# Fitting a minibinder to the loops and helix of a HIT domain

An asparagine sits in a loop near the N-terminus of the target, a HIT domain-containing protein from unclassified Chloroflexota. A 67-residue minibinder started out hydrogen-bonded to it, with one helix lying across the hydrophobic surface nearby. All structures and binding effects described here were computed, not measured.

Target sequence: MSDNGQENCIFCKIVAGELPSAKVYEDDTVLAFLNLQQANPGHTLVVPKEHHRNIFDINEDIAADISRVAVRIARAIKTAFQPEGMNTLQNSEPAAMQSVFHYHLHLIPRYHGDDLLAFAHAPAATPDTLGTNAARIKAAL

Starting binder: QNYNQSPERMRALEAEFYKEYPDLKKDSKGFFDKIYDYMYEIYKEEFGGSPEAKTAFEYGLLALLME

Folding the sequences together gives this model.
């Protein structure tokens, strides 16, 4: 699936005020607004105003700004909705279920029994596998 | 009175759009403007062009495109 960049990006349209959103925070670099599907109340998206596709593309300083803002918003969500937990996640590429190709960090309020997310469990890797995989990542940094 | 956005109607308008523009893909140049203009013109005839109706249309379109 290709990304035509900023021209067709619905989050860029939201940042520009060309499409509506329920905004909860805005500064010069970051916009945060509610996800349309409020399965649990307060599910929020935190996005850069600049168009960056995902974690493989975003500028490091902008990603840090998003994380700083996310902490503030998460605390506000905790006060407003008293969730029992929160997932913070960012999906990168369709294989990880990215559907809008503009970096967005989800803040997903969670309650016991809500059944919203499931993670597969894998057996522990061997020390040789861990060492080999770690070396490959280090070589690519 | 205010119209509620019907997901079924918005999907039908989307399907009509792809019939009219069978070669356009989400990554085609100008895709957003074409789908917005096509669907909103039909939507406006059915529900009116008030600011409230336009916002309801835009949320409906967002829901489709975020899928």
């Amino acid at each position: 699936m290709s990304d035509n960049g900023q021209e067709n990006c619905i989050f860029c349209k939201i940042v520009a005020g060309e499409l509506p959103s329920a905004k909860v925070y805005e500064d010069d670099t970051v916009l945060a607004f509610l996800n349309l599907q409020q399965a649990n109340p307060g599910h929020t998206l935190v996005v850069p105003k600049e168009h960056h596709r995902n974690i493989f593309d975003i500028n490091e300083d902008i990603a840090a700004d998003i994380s700083r803002v996310a902490v503030r918003i998460a605390r506000a969500i905790k006060t407003a909705f008293q969730p029992e937990g929160m997932n913070t996640l960012q999906n990168s590429e369709p294989a990880a279920m990215q559907s809008v190709f503009h970096y967005h960090l989800h803040l997903i309020p969670r309650y016991h029994g809500d059944d919203l997310l499931a993670f597969a469990h894998a057996p522990a890797a061997t020390p040789d596998t861990l060492g080999t995989n770690a070396a490959r990542i280090k070589a690519a940094l | 009175q205010n119209y509620n956005q019907s997901p079924e109607r918005m999907r039908a308008l989307e399907a009509e759009f792809y019939k009219e523009y069978p070669d356009l893909k989400k990554d085609s140049k100008g895709f957003f403007d074409k789908i917005y203009d096509y669907m909103y013109e039909i939507y406006k005839e059915e529900f009116g062009g008030s600011p409230e109706a336009k916002t309801a249309f835009e949320y409906g379109l967002l829901a489709l495109l975020m899928e």

That asparagine, target N8, made backbone hydrogen bonds with binder K26, S28, F31 and F32. The binder's fourth helix covered target I10, I14, L19, P20 and L36.

## Around target N8

The first design combined D27Q and F32A. Binder D27, in a loop, had hydrogen-bonded to target S2 and N4, while F32, in helix 3, had rested against target N8, I10, K13 and L19. Introducing the pair was predicted to lower binding sharply. No reliable bound arrangement emerged. Losing the ring may have left a gap, but neither replacement could be blamed alone.

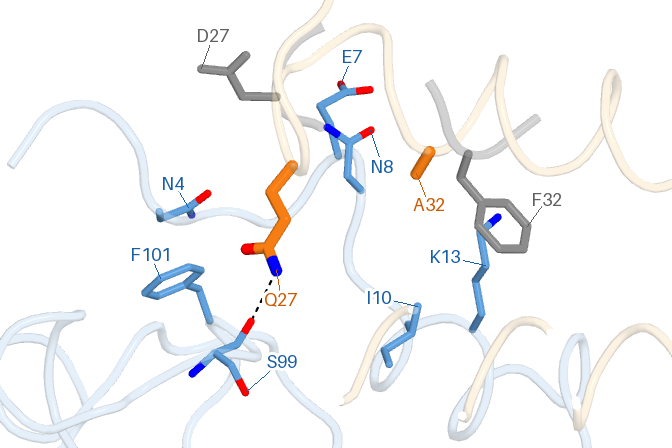
F32A and D27Q near target N4, N8, I10 and K13, with old side chains gray, new ones orange and target residues blue. Dashes in these pictures mark polar contacts in a single prediction; the discussion ignores those that don't recur across predictions.

The next design paired K26D, at the helix 2 residue bonded to target N8, with D27E, at the loop contact to target S2 and N4. The computed change in binding was a large decrease. The binder's placement became uncertain, perhaps because of the added negative charge or the longer loop side chain.

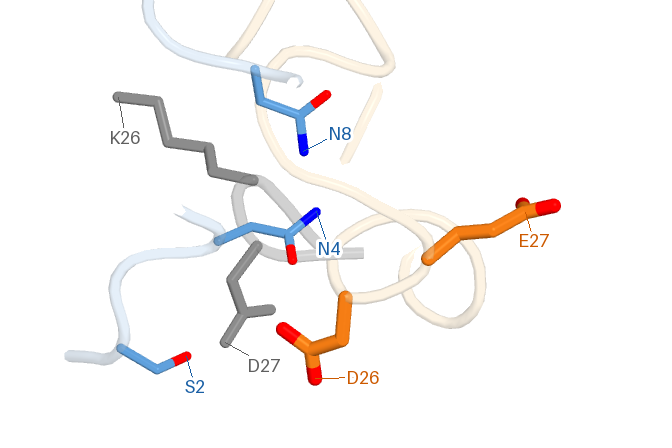
K26D and D27E overlaid on the earlier pose beside target S2, N4 and N8.

F32H changed only the ring lying against target N8, I10, K13 and L19. With it in place, modelled binding was far weaker than for the starting design. The complex could not be placed reliably. Histidine is smaller and more polar than phenylalanine, and probably suited this greasy patch poorly.

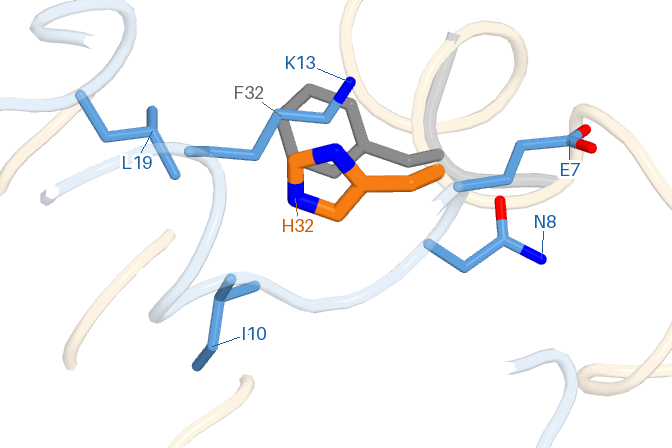
F32H overlaid on the earlier pose among target N8, I10, K13 and L19.

D27Q then appeared with Y59Q, altering both the loop contact to target S2 and N4 and a helix 4 tyrosine that touched target P20 and L36. This variant was predicted to perform far worse than the starting design. There was no dependable structure to show which replacement mattered.

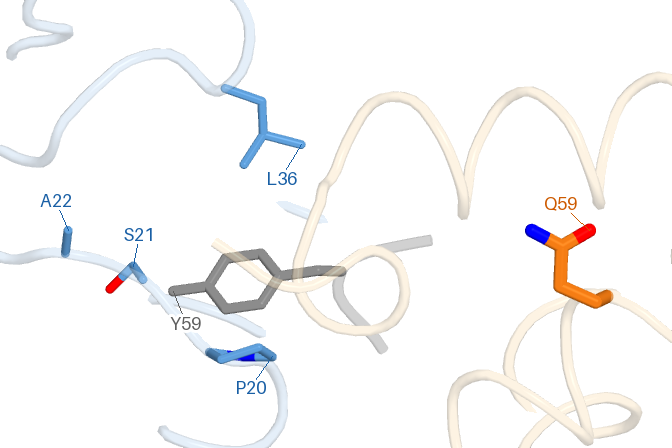
Y59Q superimposed on the earlier pose near target P20, S21 and L36.

D27E alone lengthened the side chain beside target S2 and N4 by one carbon. Introducing it greatly lowered predicted binding and left the docking unresolved. Since the charge was unchanged, the loop probably depended on aspartate's short reach.

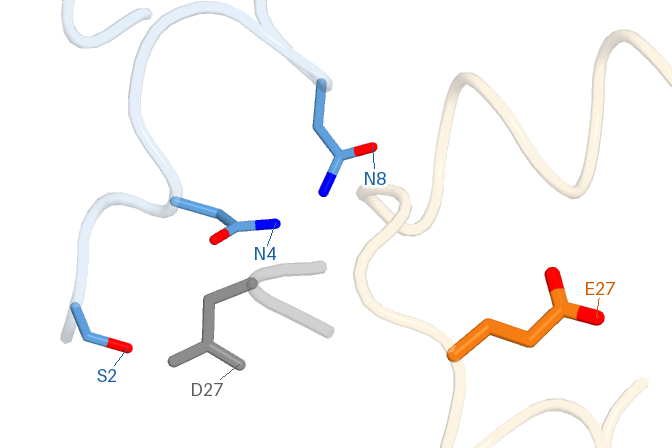
D27E superimposed on the earlier pose beside target S2, N4 and N8.

## The hydrophobic patch and its edges

F32V and L62E came together. Binder F32 had covered target N8, I10, K13 and L19, and L62, in helix 4, had met target I10, I14, L19 and P20. The predicted effect was a decrease in binding. V32 gained target C9 but lost L19 and the hydrogen bond to N8, while E62 kept only L19 and P20. A new salt bridge from binder D33 to target K13 apparently could not offset the reduced hydrophobic cover and lost backbone bonds.

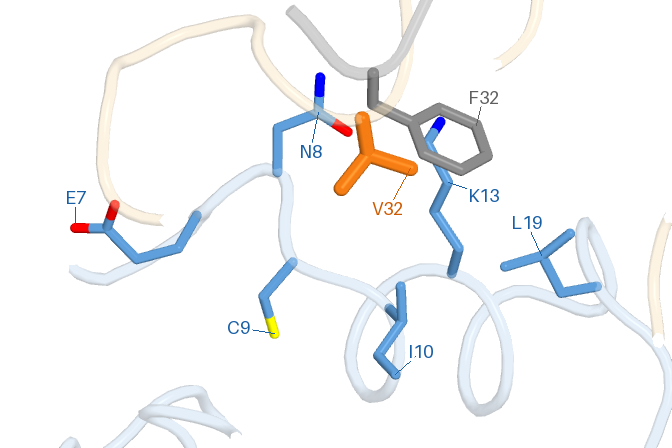
F32V among target N8, C9, I10, K13 and L19.

L62I swapped that same leucine, against target I10, I14, L19 and P20, for its isomer. With isoleucine in place, computed binding was stronger, and this became the best design so far. I62 retained target L19 and P20, left I10 and I14, and reached L36, while binder M66 lost touch with I10 and L36. Branching closer to the backbone may have fitted these target loops better while keeping the position hydrophobic.

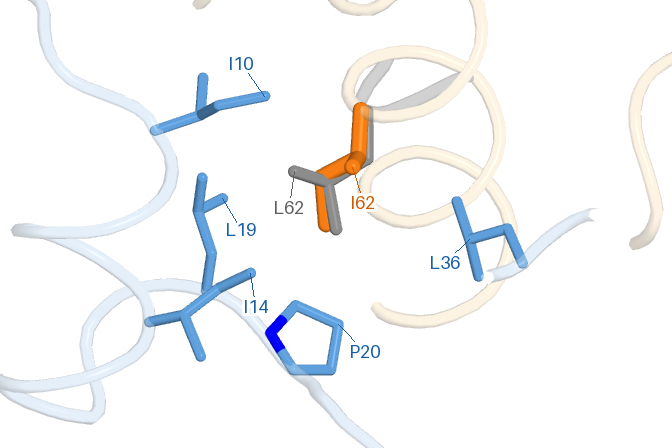
L62I with target I10, I14, L19, P20 and L36.

On the L62I background, K26R replaced a lysine that now only grazed target N8. The variant performed worse in the prediction than the best design so far. R26 brushed target S99 and F101, and binder D27 and D33 formed salt bridges to target R53 and K13, respectively. Backbone bonds from binder S28, G30 and F31 to target E7 and N8 disappeared, which was probably the greater cost.

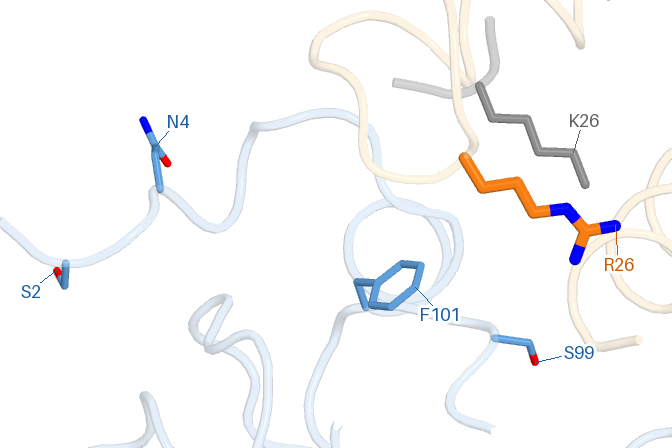
K26R with target S2, N4, S99 and F101.

M66S shortened a helix 4 methionine that touched target F11 and V100 and made a backbone hydrogen bond to S99. Introducing serine lowered modelled binding. The S99 bond survived, but the side-chain packing vanished and the binder shifted, losing backbone bonds to target E7 and N8. Methionine may have helped steady this particular design.

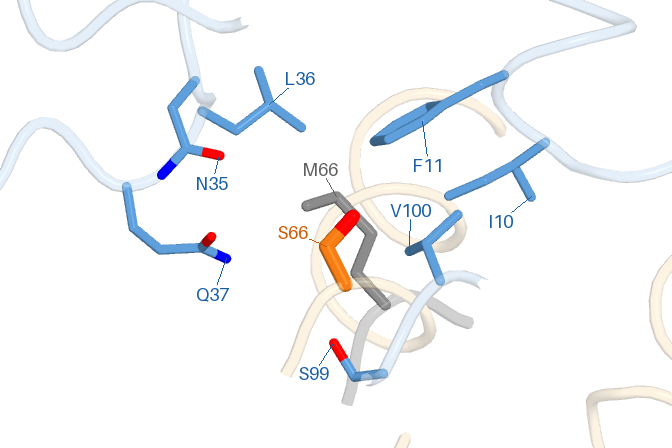
M66S near target F11, L36, S99 and V100.

## Beside target P20

Another design added D27E and Y59W to L62I. Binder D27 had only skimmed target N8, whereas Y59 had lain against target P20, S21 and L36. The computed result was a steep drop in binding, with no trustworthy placement. Tryptophan might have been too bulky, but D27E had already been damaging alone.

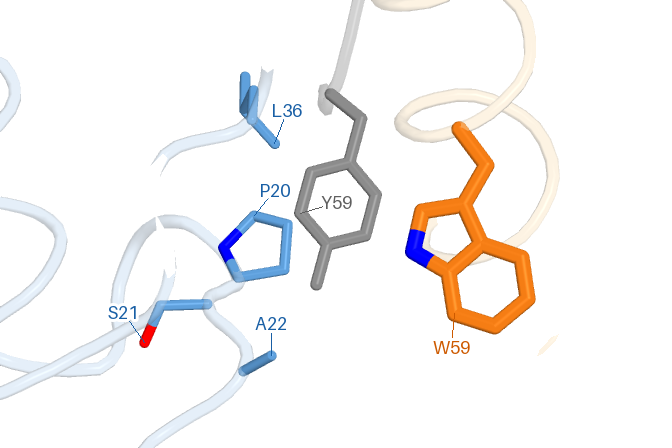
Y59W overlaid on the earlier pose near target P20, S21 and L36.

Y59M exchanged the ring on target P20, S21 and L36 for a flexible chain. With methionine there, predicted binding was much weaker than for the best design so far. M59 made only glancing contact with P20 and L36, and the binder moved, breaking backbone bonds to target E7 and N8. The rigid ring may have helped set the whole binder's position.

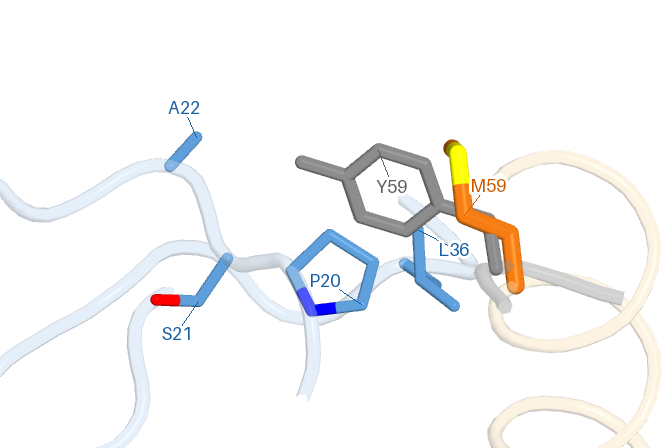
Y59M beside target P20, S21, A22 and L36.

Y59L put a branched hydrocarbon in place of the same tyrosine. Against the target, this variant was expected to perform worse than the best design so far. L59 held target P20 and L36 but missed S21, and backbone bonds to E7 and N8 were again lost. Hydrophobicity alone seemed insufficient here.

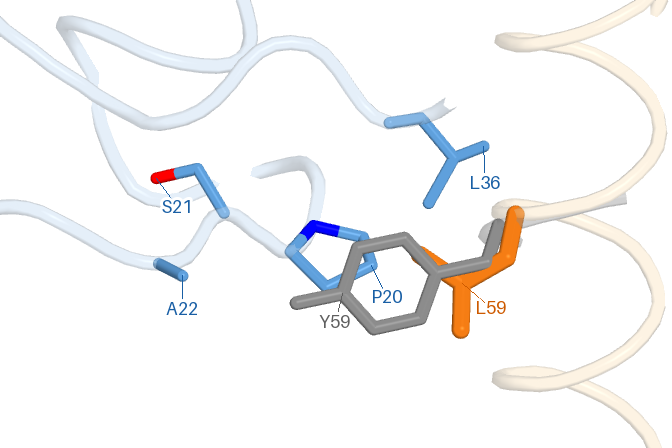
Y59L beside target P20, S21, A22 and L36.

## Along binder helices 3 and 4

F31L was next combined with M66S. Binder F31, in helix 3, had made a backbone bond to target N8, and M66 had contacted target F11, S99 and V100. Introducing both raised predicted binding, and they were carried forward with L62I. L31 and S66 kept the backbone bonds to N8 and S99, so the contacts did not explain the gain. Because M66S alone had done worse, F31L evidently made the difference alongside serine, perhaps through packing within the binder.

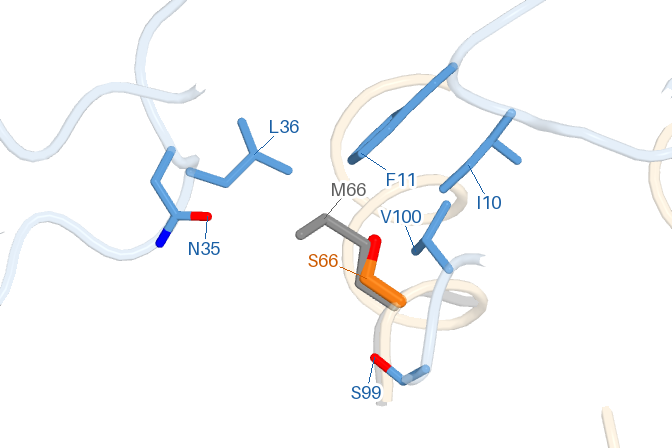
M66S with target I10, F11, S99 and V100.

S66Q lengthened the new serine, whose contact had been the backbone bond to target S99. The modelled change was a large decrease in binding. Q66 kept that bond, touched target I10 and V100, and hydrogen-bonded to N35. These extra contacts did not account for the loss, though partly burying a polar amide could have been costly.

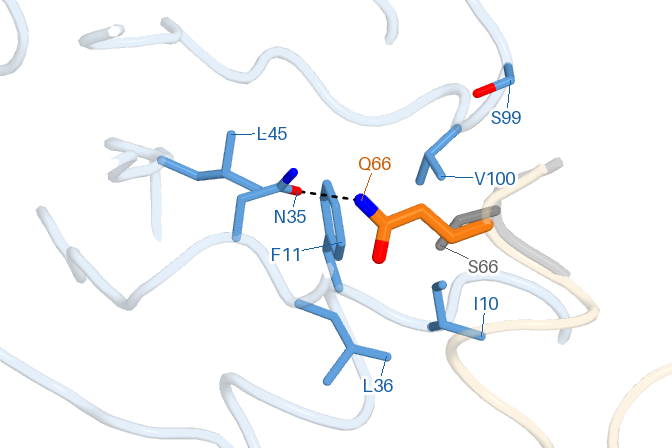
S66Q among target I10, N35, S99 and V100.

Y59T put a small side chain where tyrosine had spanned target P20, S21 and L36. With threonine in place, computed binding was weaker than for the best design so far. T59 reached only L36, again suggesting that the ring's breadth mattered.

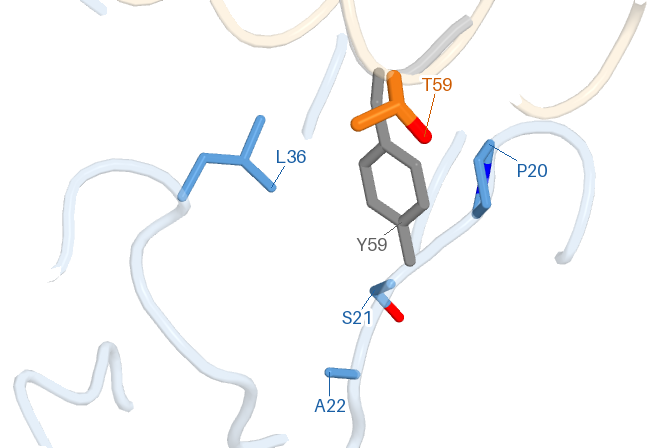
Y59T near target P20, S21, A22 and L36.

I35L altered a helix 3 residue with no consistent target contact. The variant was predicted to outperform the best design so far, and the replacement was kept. L35 made no lasting contact either, so any benefit was presumably indirect. Leucine favors helices more than isoleucine does and may have stabilized the one carrying binder F32.

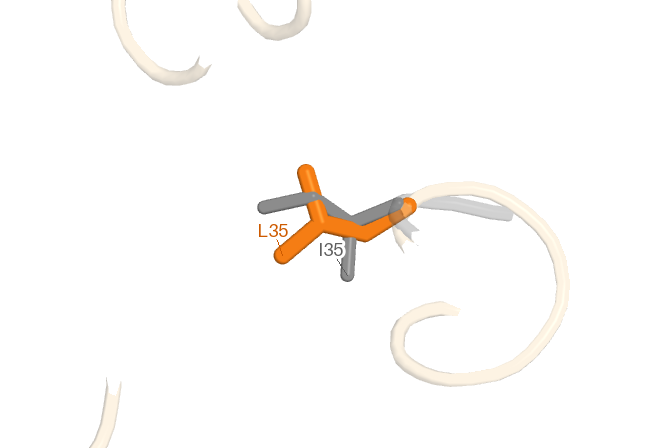
I35L in the binder, with no target residue close enough to draw.

E58Q removed the charge from a helix 4 glutamate lying against target L19 and P20. Introducing it sharply lowered predicted binding. The binder shifted, and Q58 instead met target L36 and Q37, hydrogen-bonding to N35 and the Q37 backbone. The two side chains are similar in size, so the lost charge or the new hydrogen-bond donor may have favored a different placement.

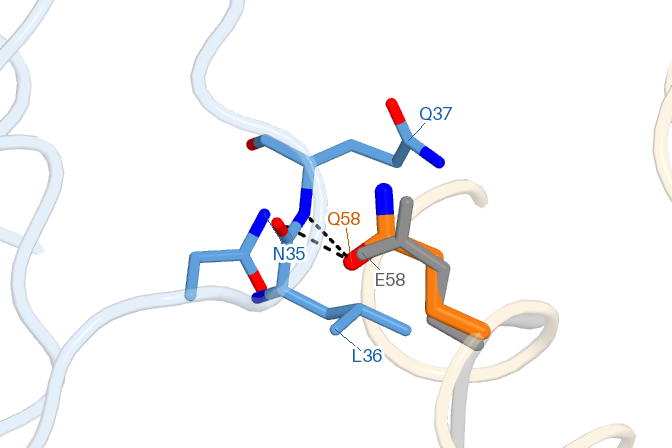
E58Q near target N35, L36 and Q37, with the old binder overlaid on the new pose.

## The whole interface

The best design overall carried F31L, I35L, L62I and M66S. Its predicted binding was far better than that of the starting design, and its interface was modelled with confidence.

Final binder: QNYNQSPERMRALEAEFYKEYPDLKKDSKGLFDKLYDYMYEIYKEEFGGSPEAKTAFEYGLIALLSE

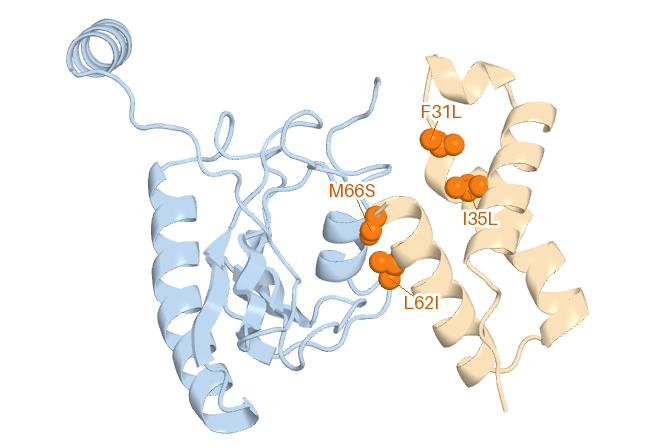
The final complex, with the target pale blue, the binder pale orange and side chains that differ from the start as orange spheres.

The predictions favored a binder that held target E7 and N8 through backbone hydrogen bonds from S28, G30 and F32, with phenylalanine at position 32 covering target I10, K13 and L19. On helix 4, binder T55, E58, Y59 and I62 gathered around target P20, while L65 met target I10 and residue 66 bonded to target S99. The preferred side chains were glutamate at 58, tyrosine at 59 and isoleucine at 62, supported by lysine at 26, aspartate at 27 and leucines at 31 and 35. Serine at 66 was favored only together with L31.

The predictions argued against replacing the rings at binder positions 32 and 59, lengthening D27, or placing glutamine at 58 or 66. They also disfavored designs that gained salt bridges at the expense of the backbone bonds to target E7 and N8.